Q: The target is lipid A 3-O-deacylase from Alphaproteobacteria, and the binder is an 88-residue minibinder.

Target sequence: MKHANFLRRWAHGGAAAALAAALGGHAQAQELRVGVGYSPHEPEVGSSVIVEYLFPPASALKAIGAPRPFVSTQLSLDGYTNYAQGGLIWRFERQKTYLDLGAGVAVHDGSLYLPRPEAGVSHEENLRRRAARDEYIEFDKRWVFHATFAVGYRLNERWAVELEGQHWSNGQFSSDTHDGADSLGLRAAYRF

Starting design: ARREIEDIYYDVKRAGKPAYYWRELLDDLEVFLDQDLTEEELQIQLVYARRKLKAVERNEIFSLGFKAVVVIVVGGFVYFNYIAPGAL

Modelled complex:
């Protein structure tokens, strides 16, 4: 079964909430990051929009490096899976450059079940099932693990440009787990 | 066309590749070899099997490329900030 447009609507709500939070505050060292990503391998080859709100370093977590909490969303431009995630980012900054390494948990509106080819099913239906499994991703659960990186170059005190990567997976312990989804993209980051 | 599908199946099975997309290809081929298909239907499956094999091989190449990008990005950051600082 292909995923339904109904589930895409919660991803739009997540993006709106992130934008509203950014507009409501002027905390030092907060960042809003907007960009485009490309998923280069099957299933779900295509492009997406990335919106991320990066909080100031969490002083309560100083013992593990005072990482920065983040929330973000990745919205498919091709009708594929949308993601909303939150987690922690460790930033390593020197002069005008920085490296972000992050991890967290995402929820998605993708398919939870795609029928597999079966011997008792007609040849035509098995072709349809195989085609669907080649095009759409199947996750075992509504939540997935999320990992991200970025390398940024600061243009001035407010703006930076970034090369970024995203990864989503079930953690490799499920017998039905594929290798996950990946995205590589470019972002503009605004510090305010 | 049956023989050609069987050749693909056993070649992939013998290679023993662990990634999910390789296992899924094997499972799909088992289903089609267990069905009582006409020669026309088998030709359709052979075309699909060859296309899928190429797609899985491309997925491996892109996966390696993604890892290479990660290594280059992280390595470049380390090099320009800790090994040769000021080169940029």
């Amino acid at each position: 079964m292909k995923h339904a447009n109904f589930l895409r609507r919660w991803a739009h709500g997540g993006a709106a909430a992130a934008l509203a939070a950014a507009l409501g505050g002027h905390a030092q060292a907060q960042e809003l990051r907007v960009g485009v990503g490309y998923s280069p391998h099957e299933p779900e080859v295509g492009s997406s929009v990335i919106v991320e709100y990066l909080f100031p370093p969490a002083s309560a977590l100083k013992a593990i490096g005072a990482p920065r909490p983040f929330v973000s969303t990745q919205l498919s431009l091709d009708g594929y899976t949308n993601y909303a995630q939150g987690g922690l980012i460790w930033r390593f900054e020197r002069q005008k450059t920085y490296l972000d390494l992050g991890a967290g948990v995402a929820v998605h509106d993708g398919s939870l079940y795609l029928p597999r080819p079966e011997a008792g099913v007609s040849h035509e239906e098995n072709l349809r099932r195989r085609a669907a499994r080649d095009e759409y991703i199947e996750f075992d659960k509504r939540w997935v693990f999320h990992a991200t990186f970025a390398v940024g170059y600061r243009l001035n005190e407010r703006w930076a440009v970034e090369l970024e990567g995203q990864h989503w997976s079930n953690g490799q312990f499920s017998s039905d787990t594929h290798d996950g989804a990946d995205s590589l993209g470019l972002r503009a980051a605004y510090r305010f | 066309a049956r023989r050609e599908i069987e050749d693909i199946y056993y070649d992939v099975k013998r290679a023993g590749k662990p990634a999910y997309y390789w296992r899924e290809l094997l499972d799909d081929l088992e289903v089609f070899l267990d069905q009582d298909l006409t020669e026309e239907e088998l030709q359709i499956q052979l075309v699909y099997a060859r296309r899928k094999l190429k797609a899985v091989e491309r997925n491996e190449i892109f996966s390696l490329g993604f890892k290479a990008v990660v290594v280059i990005v992280v390595g470049g950051f380390v090099y320009f900030n800790y090994i040769a600082p000021g080169a940029l």

How does the starting design sit on the target?

A: The structures are predictions and the binding outcomes are computed from their interfaces, so nothing here is measured. The binder's second helix and the start of its third lie against a largely polar patch that includes target His123, Arg130, Arg133 and Asp134. The long third helix continues past target His41 and across hydrophobic strand residues such as Phe149 and Leu99, reaching target Arg94.

Q: What does Asn81→Gly do, near the far end of the third helix?

A: It lowers predicted affinity. Asn81 rests against target Arg94 and hydrogen-bonds to it through its backbone. Glycine removes the side chain and may loosen the helix, but the mutant cannot be placed reliably on the target, so that explanation is tentative. The starting sequence remains the working design.

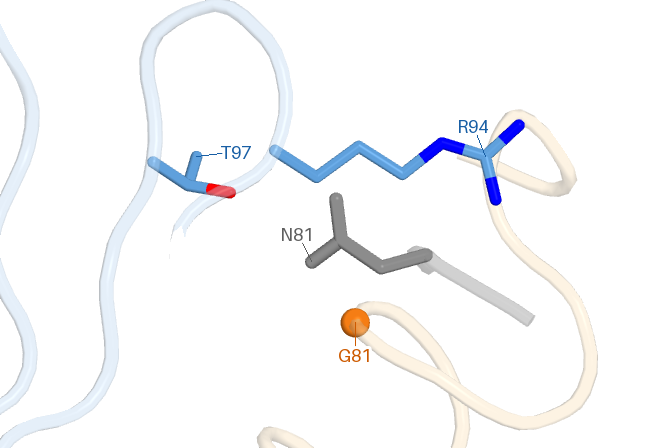
Asn81→Gly is overlaid on the earlier design's pose near target Arg94 and Thr97, with the old side chain gray, the new one orange and target residues blue. The close-ups each come from a single predicted structure, whose polar contacts are dashed; the discussion ignores those that don't recur across predictions.

Q: And Glu41→Gln, early in the same helix?

A: Predicted affinity is higher, and Gln41 joins the working design. Both side chains lie against target His123, so the contacts don't explain the gain. Glutamine keeps roughly the same shape without the negative charge, which may suit this spot better.

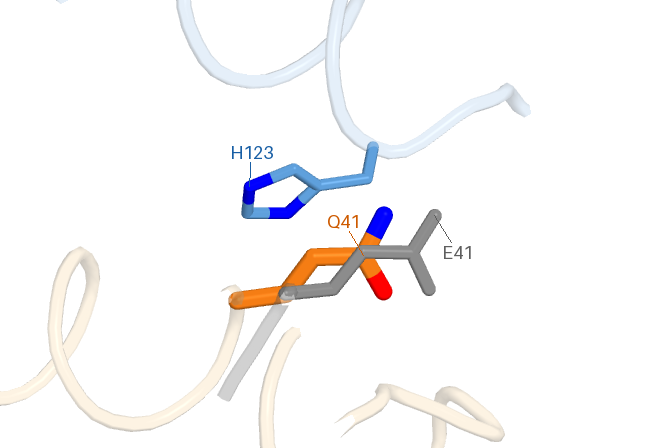
Glu41→Gln is shown beside target His123.

Q: How does Asp27→Pro fare in the second helix?

A: This mutant has lower predicted affinity, so Asp27 stays. The aspartate only grazes target Arg116, and proline makes no consistent contact. Nearby, binder Tyr20 loses its hydrogen bond to target Arg133 and its contact with Thr177, although other binder residues gain contacts with target Arg116 and Pro117. Proline cannot donate a helical hydrogen bond, so it probably distorts this stretch.

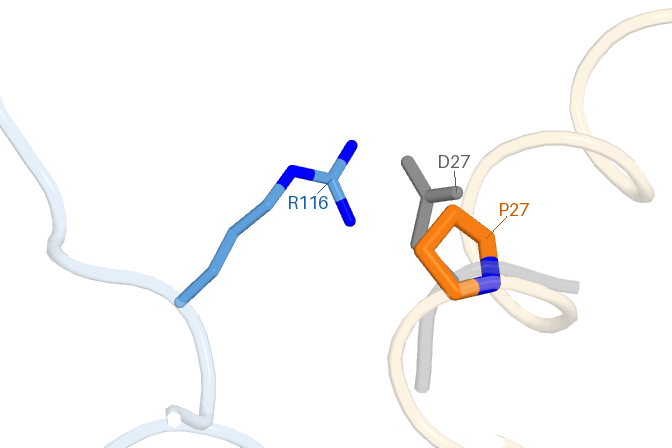
Asp27→Pro is shown beside target Arg116.

Q: What about Phe77→Tyr, late in the third helix?

A: Predicted affinity rises, and the mutation is kept. Phenylalanine lies against target Phe92, Glu93, Tyr98 and Leu99. Tyrosine stays against the latter pair while adding hydrogen bonds to target Thr97 and the backbone of Phe92, Arg94, Thr97 and Tyr98. Its hydroxyl probably satisfies polar groups bordering this hydrophobic surface, though these bonds need not all form at once.

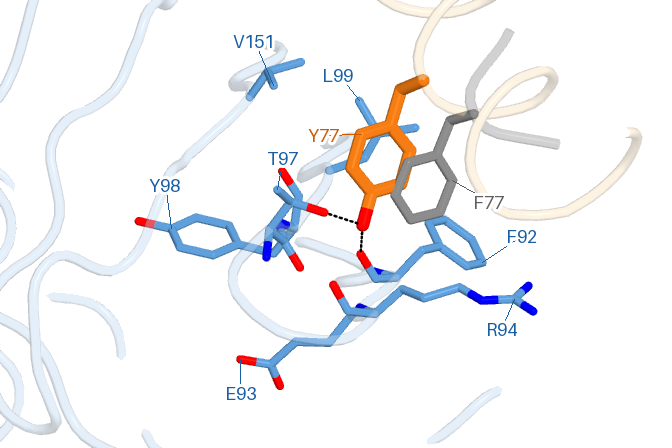
Phe77→Tyr appears among target Phe92, Arg94, Thr97, Tyr98 and Leu99.

Q: Further along that helix, what comes of Tyr82→Glu?

A: Predicted affinity is far lower, and Tyr82 is retained. Its ring leans on target Arg94, which glutamate hardly reaches. Binder Pro85 picks up contact with that arginine, while binder Ile44 loses target Leu127. An opposite charge might seem a natural partner for arginine, but a broad aromatic face appears to serve better here.

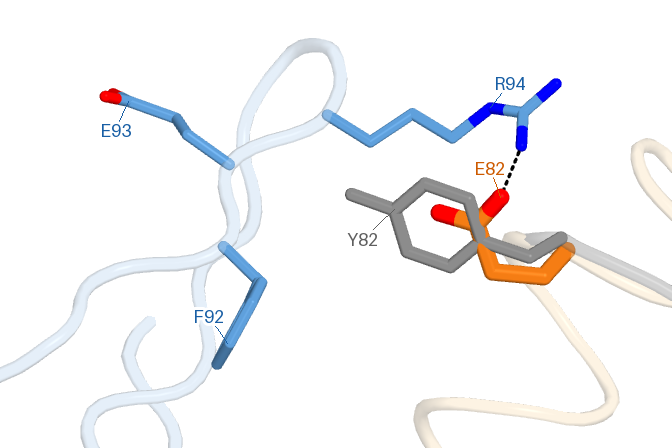
Tyr82→Glu is drawn with target Phe92, Glu93 and Arg94.

Q: How does Tyr48→Ile compare, in the first half of the third helix?

A: Predicted affinity is about the same, so the working design keeps Tyr48. Tyrosine touches target Leu127 and Arg130, and isoleucine holds only Arg130. Some packing is lost elsewhere, while binder Asp27 gains a salt bridge to target Arg116. These changes may offset each other.

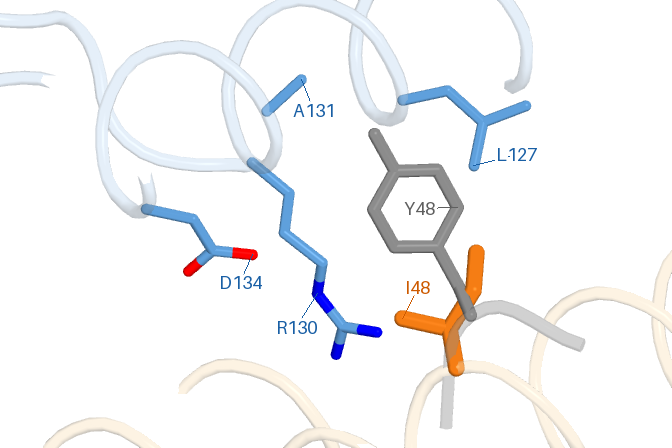
Tyr48→Ile is shown with target Leu127, Arg130, Ala131 and Asp134.

Q: What happens with Tyr21→Ser in the second helix?

A: There is little change in predicted affinity, and Tyr21 stays. Either residue only brushes target Asp179, which suggests the ring contributes little. A salt bridge appears between binder Arg58 and target Glu42 without an evident net benefit.

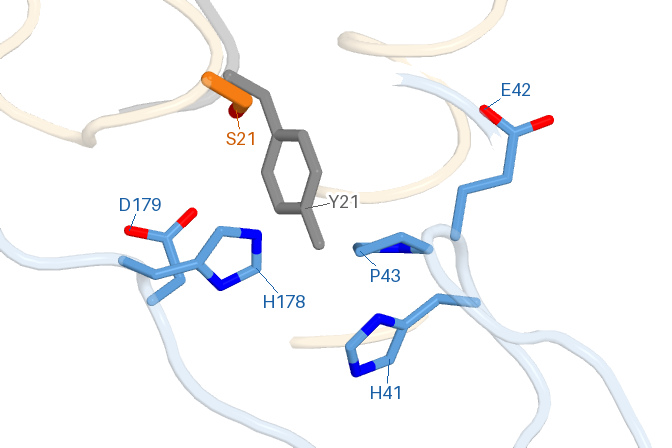
Tyr21→Ser appears near target His41, Glu42, Pro43, His178 and Asp179.

Q: And Ser63→Arg, midway along the third helix?

A: The mutant has higher predicted affinity and becomes the working design. Serine has no lasting contact with the target, whereas arginine reaches target His41 and Asp179 and hydrogen-bonds to the backbone of Glu42. Binder Arg58 also forms a salt bridge with that glutamate. The longer side chain seems to span a gap to these loops.

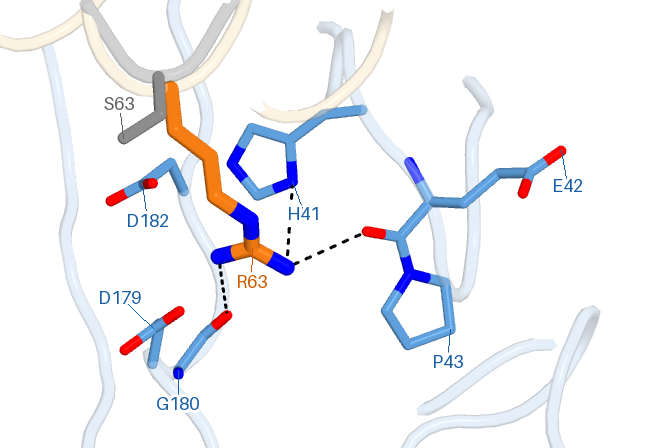
Ser63→Arg is drawn with target residues including His41, Glu42 and Asp179.

Q: What does Phe32→Met do, toward the end of the second helix?

A: It raises predicted affinity and is carried forward. Phenylalanine meets target Asn126 and Arg130, and methionine only Arg130. Elsewhere, binder Tyr21 settles against target Asp179, and binder Tyr48 against target Asp134. A flexible hydrophobic chain may let the helices seat better, though its own contacts don't account for the gain.

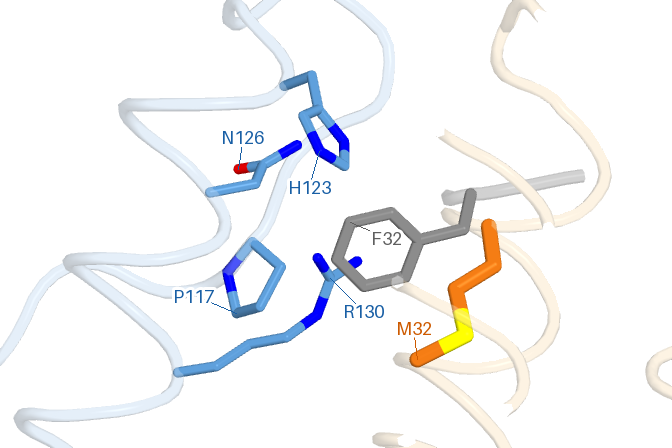
Phe32→Met is shown among target Pro117, His123, Asn126 and Arg130.

Q: What about Tyr20→His/Gln45→Asn/Phe62→Leu, spanning the second and third helices?

A: Together they give higher predicted affinity, and all three enter the working design. His20 keeps tyrosine's packing against target Asp176, Thr177 and His178, giving up hydrogen bonds to Arg116, Arg133 and Asp179 for a backbone-to-backbone bond with Asp176. The shorter Asn45 loses glutamine's hydrogen bond to target His123 and scarcely meets the surface. Leu62 holds target His41 but lets go of Pro40.

Binder Gln35 also gains a hydrogen bond to the backbone of target Ala119, and binder Asn59 gains one to target Glu42. Smaller side chains may allow a closer fit, but no single mutation can be credited.

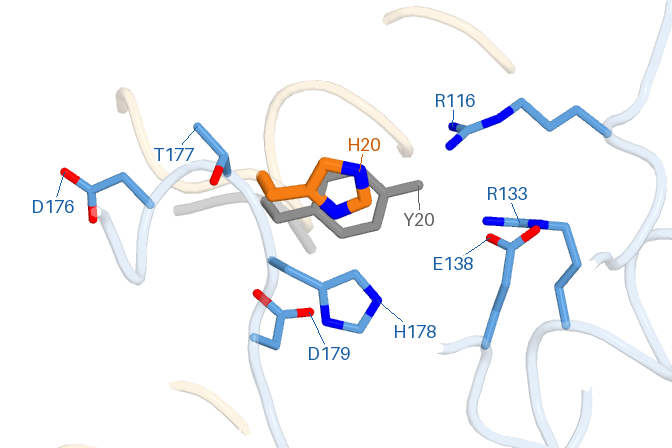
Tyr20→His appears with target residues including Arg116, Arg133, Asp176, Thr177 and His178.

Q: At that same second-helix position, how does His20→Gly fare?

A: Predicted affinity falls sharply, so His20 remains. Glycine loses both the packing against target Asp176, Thr177 and His178 and the backbone bond to Asp176. New salt bridges from binder Glu24 and Asp28 don't compensate. Since tyrosine and histidine both cover this patch, a ring probably helps anchor it, and glycine may also destabilize the helix.

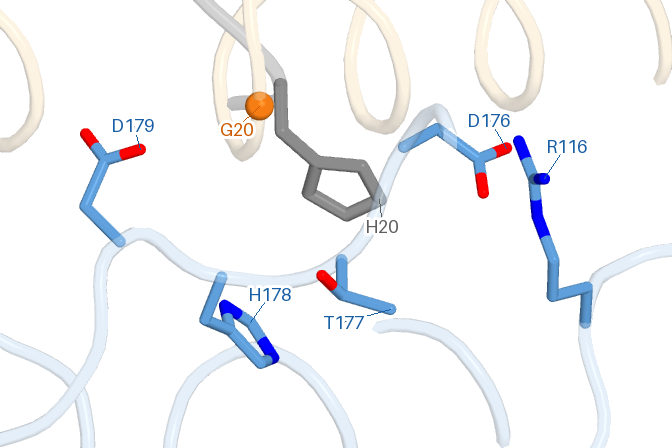
His20→Gly is drawn with target Arg116 and Asp176 through Asp179.

Q: What is the effect of Asn59→Ile, in the middle of the third helix?

A: Predicted affinity holds about level, and the mutation is left out. Asparagine touches target His41 and Glu42 and hydrogen-bonds to the latter, while isoleucine simply rests on Glu42. Those bonds may be worth little, or be balanced by gains such as a hydrogen bond from binder Asn45 to target Arg130.

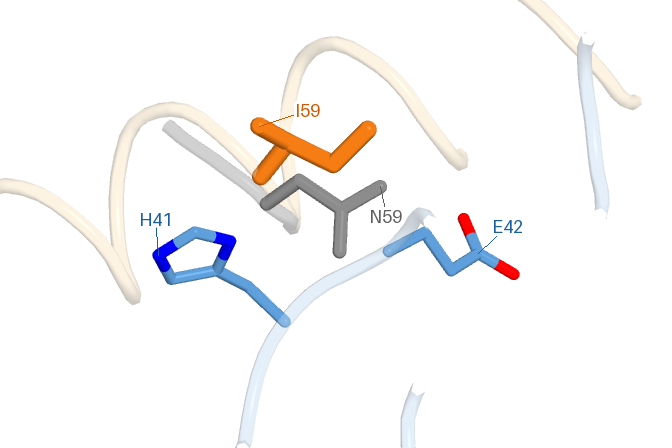
Asn59→Ile is shown beside target His41 and Glu42.

Q: And Arg63→His, a turn further on?

A: The two designs are similar in predicted affinity, so Arg63 stays. Histidine keeps the contact with target His41 but loses Asp179 and the bond to the Glu42 backbone. Reaching His41, which arginine and histidine do and serine does not, may therefore matter more than a positive charge.

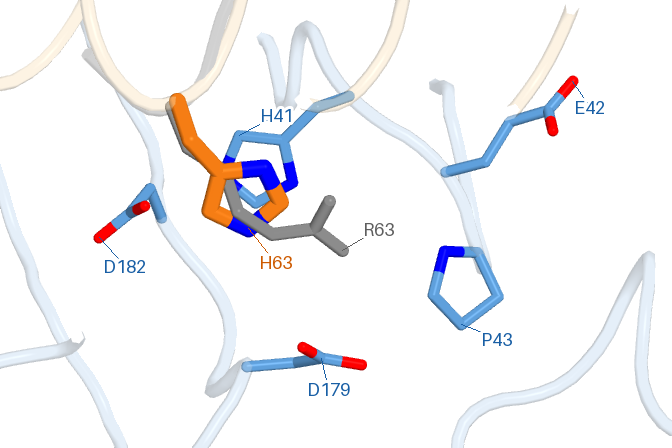
Arg63→His appears near target His41, Glu42, Pro43, Asp179 and Asp182.

Q: How does Met32→Ser/Lys52→Met/Leu62→Val turn out, across both interface helices?

A: Predicted affinity is lower, and none of them is kept. Ser32 replaces packing against target Arg130 with a hydrogen bond. Met52 loses lysine's salt bridge to target Asp134, and binder Tyr48 loses contact with that aspartate too. Val62 touches target Pro40 as well as His41. Leaving Asp134 without these partners is a plausible cost, but the mutations' effects cannot be separated.

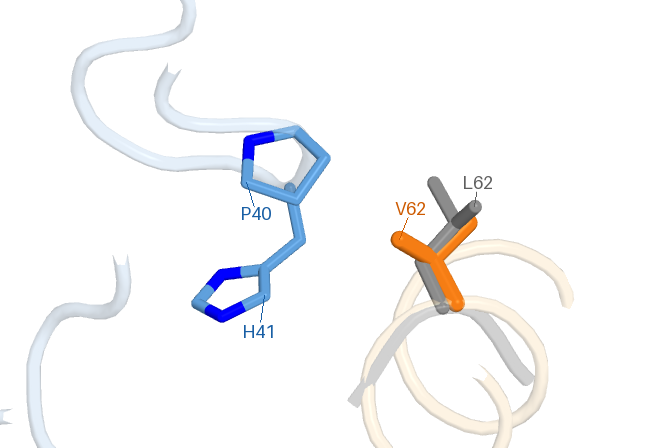
Leu62→Val is shown with target Pro40 and His41.

Q: What about Val70→Phe, in the third helix's hydrophobic stretch?

A: It leaves predicted affinity essentially unchanged, and Val70 is retained. Both side chains sit against target Phe149. Binder Tyr77 gains contact with target Val151 while binder Val74 loses target Leu101, so the extra bulk seems only to redistribute the packing.

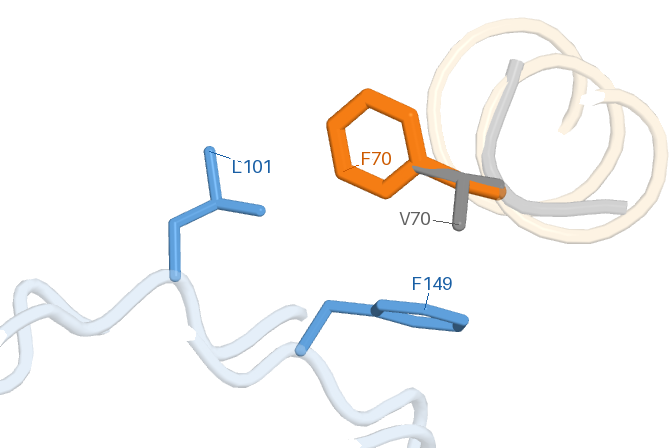
Val70→Phe is drawn beside target Leu101 and Phe149.

Q: And Val31→Ile in the second helix?

A: Predicted affinity hardly moves, so Val31 stays. Valine lies against target Pro117 and Glu118, and isoleucine extends to Ala119 as well. The smaller residue apparently covers enough of this loop already.

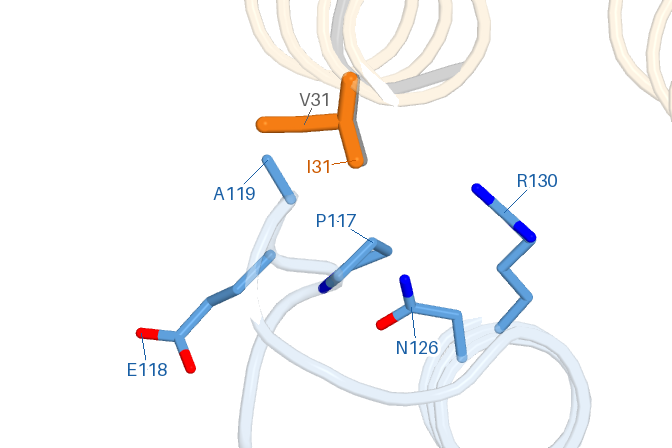
Val31→Ile appears with target Pro117, Glu118, Ala119, Asn126 and Arg130.

Q: Which design comes out best overall?

A: The working design carrying Tyr20→His/Phe32→Met/Glu41→Gln/Gln45→Asn/Phe62→Leu/Ser63→Arg/Phe77→Tyr. Its predicted affinity is far higher than the starting design's, and its interface is modelled with confidence.

Its sequence is: ARREIEDIYYDVKRAGKPAHYWRELLDDLEVMLDQDLTEEQLQINLVYARRKLKAVERNEILRLGFKAVVVIVVGGYVYFNYIAPGAL

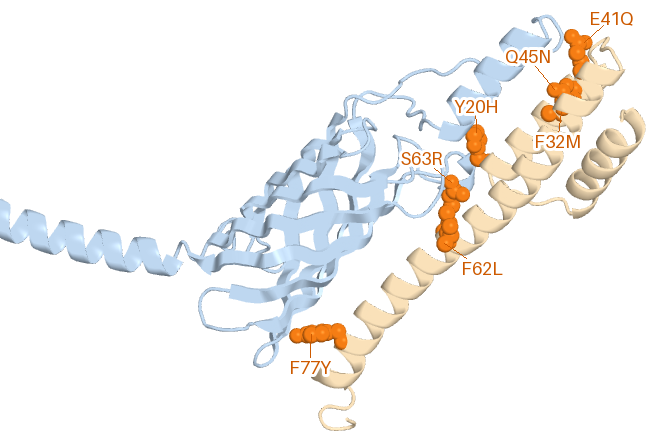
The whole final complex shows the target in pale blue and the binder in pale orange, with side chains that differ from the start as orange spheres.

Q: What does this target want from a binder?

A: The predictions favor rings at both ends of the interface: histidine or tyrosine at binder position 20 against target Asp176 through His178, and binder Tyr82 against target Arg94, with binder Asn81 alongside. At binder position 77 they favor tyrosine, which combines packing with hydrogen bonds to the target's strand backbone.

In between, they favor neutral Gln41 by target His123, flexible Met32 on target Arg130, and a side chain at binder position 63 long enough to reach target His41. The best model also pairs binder Glu24, Asp28 and Lys52 with target Arg133, Arg130 and Asp134, though no mutant isolates those salt bridges. Binder valines cover the hydrophobic strands, and extra bulk at binder position 31 or 70 brings no predicted gain.

The predictions argue against glycine at binder position 20 or 81, proline at 27 within the second helix, and glutamate in place of the ring at 82, even with a target arginine next to it.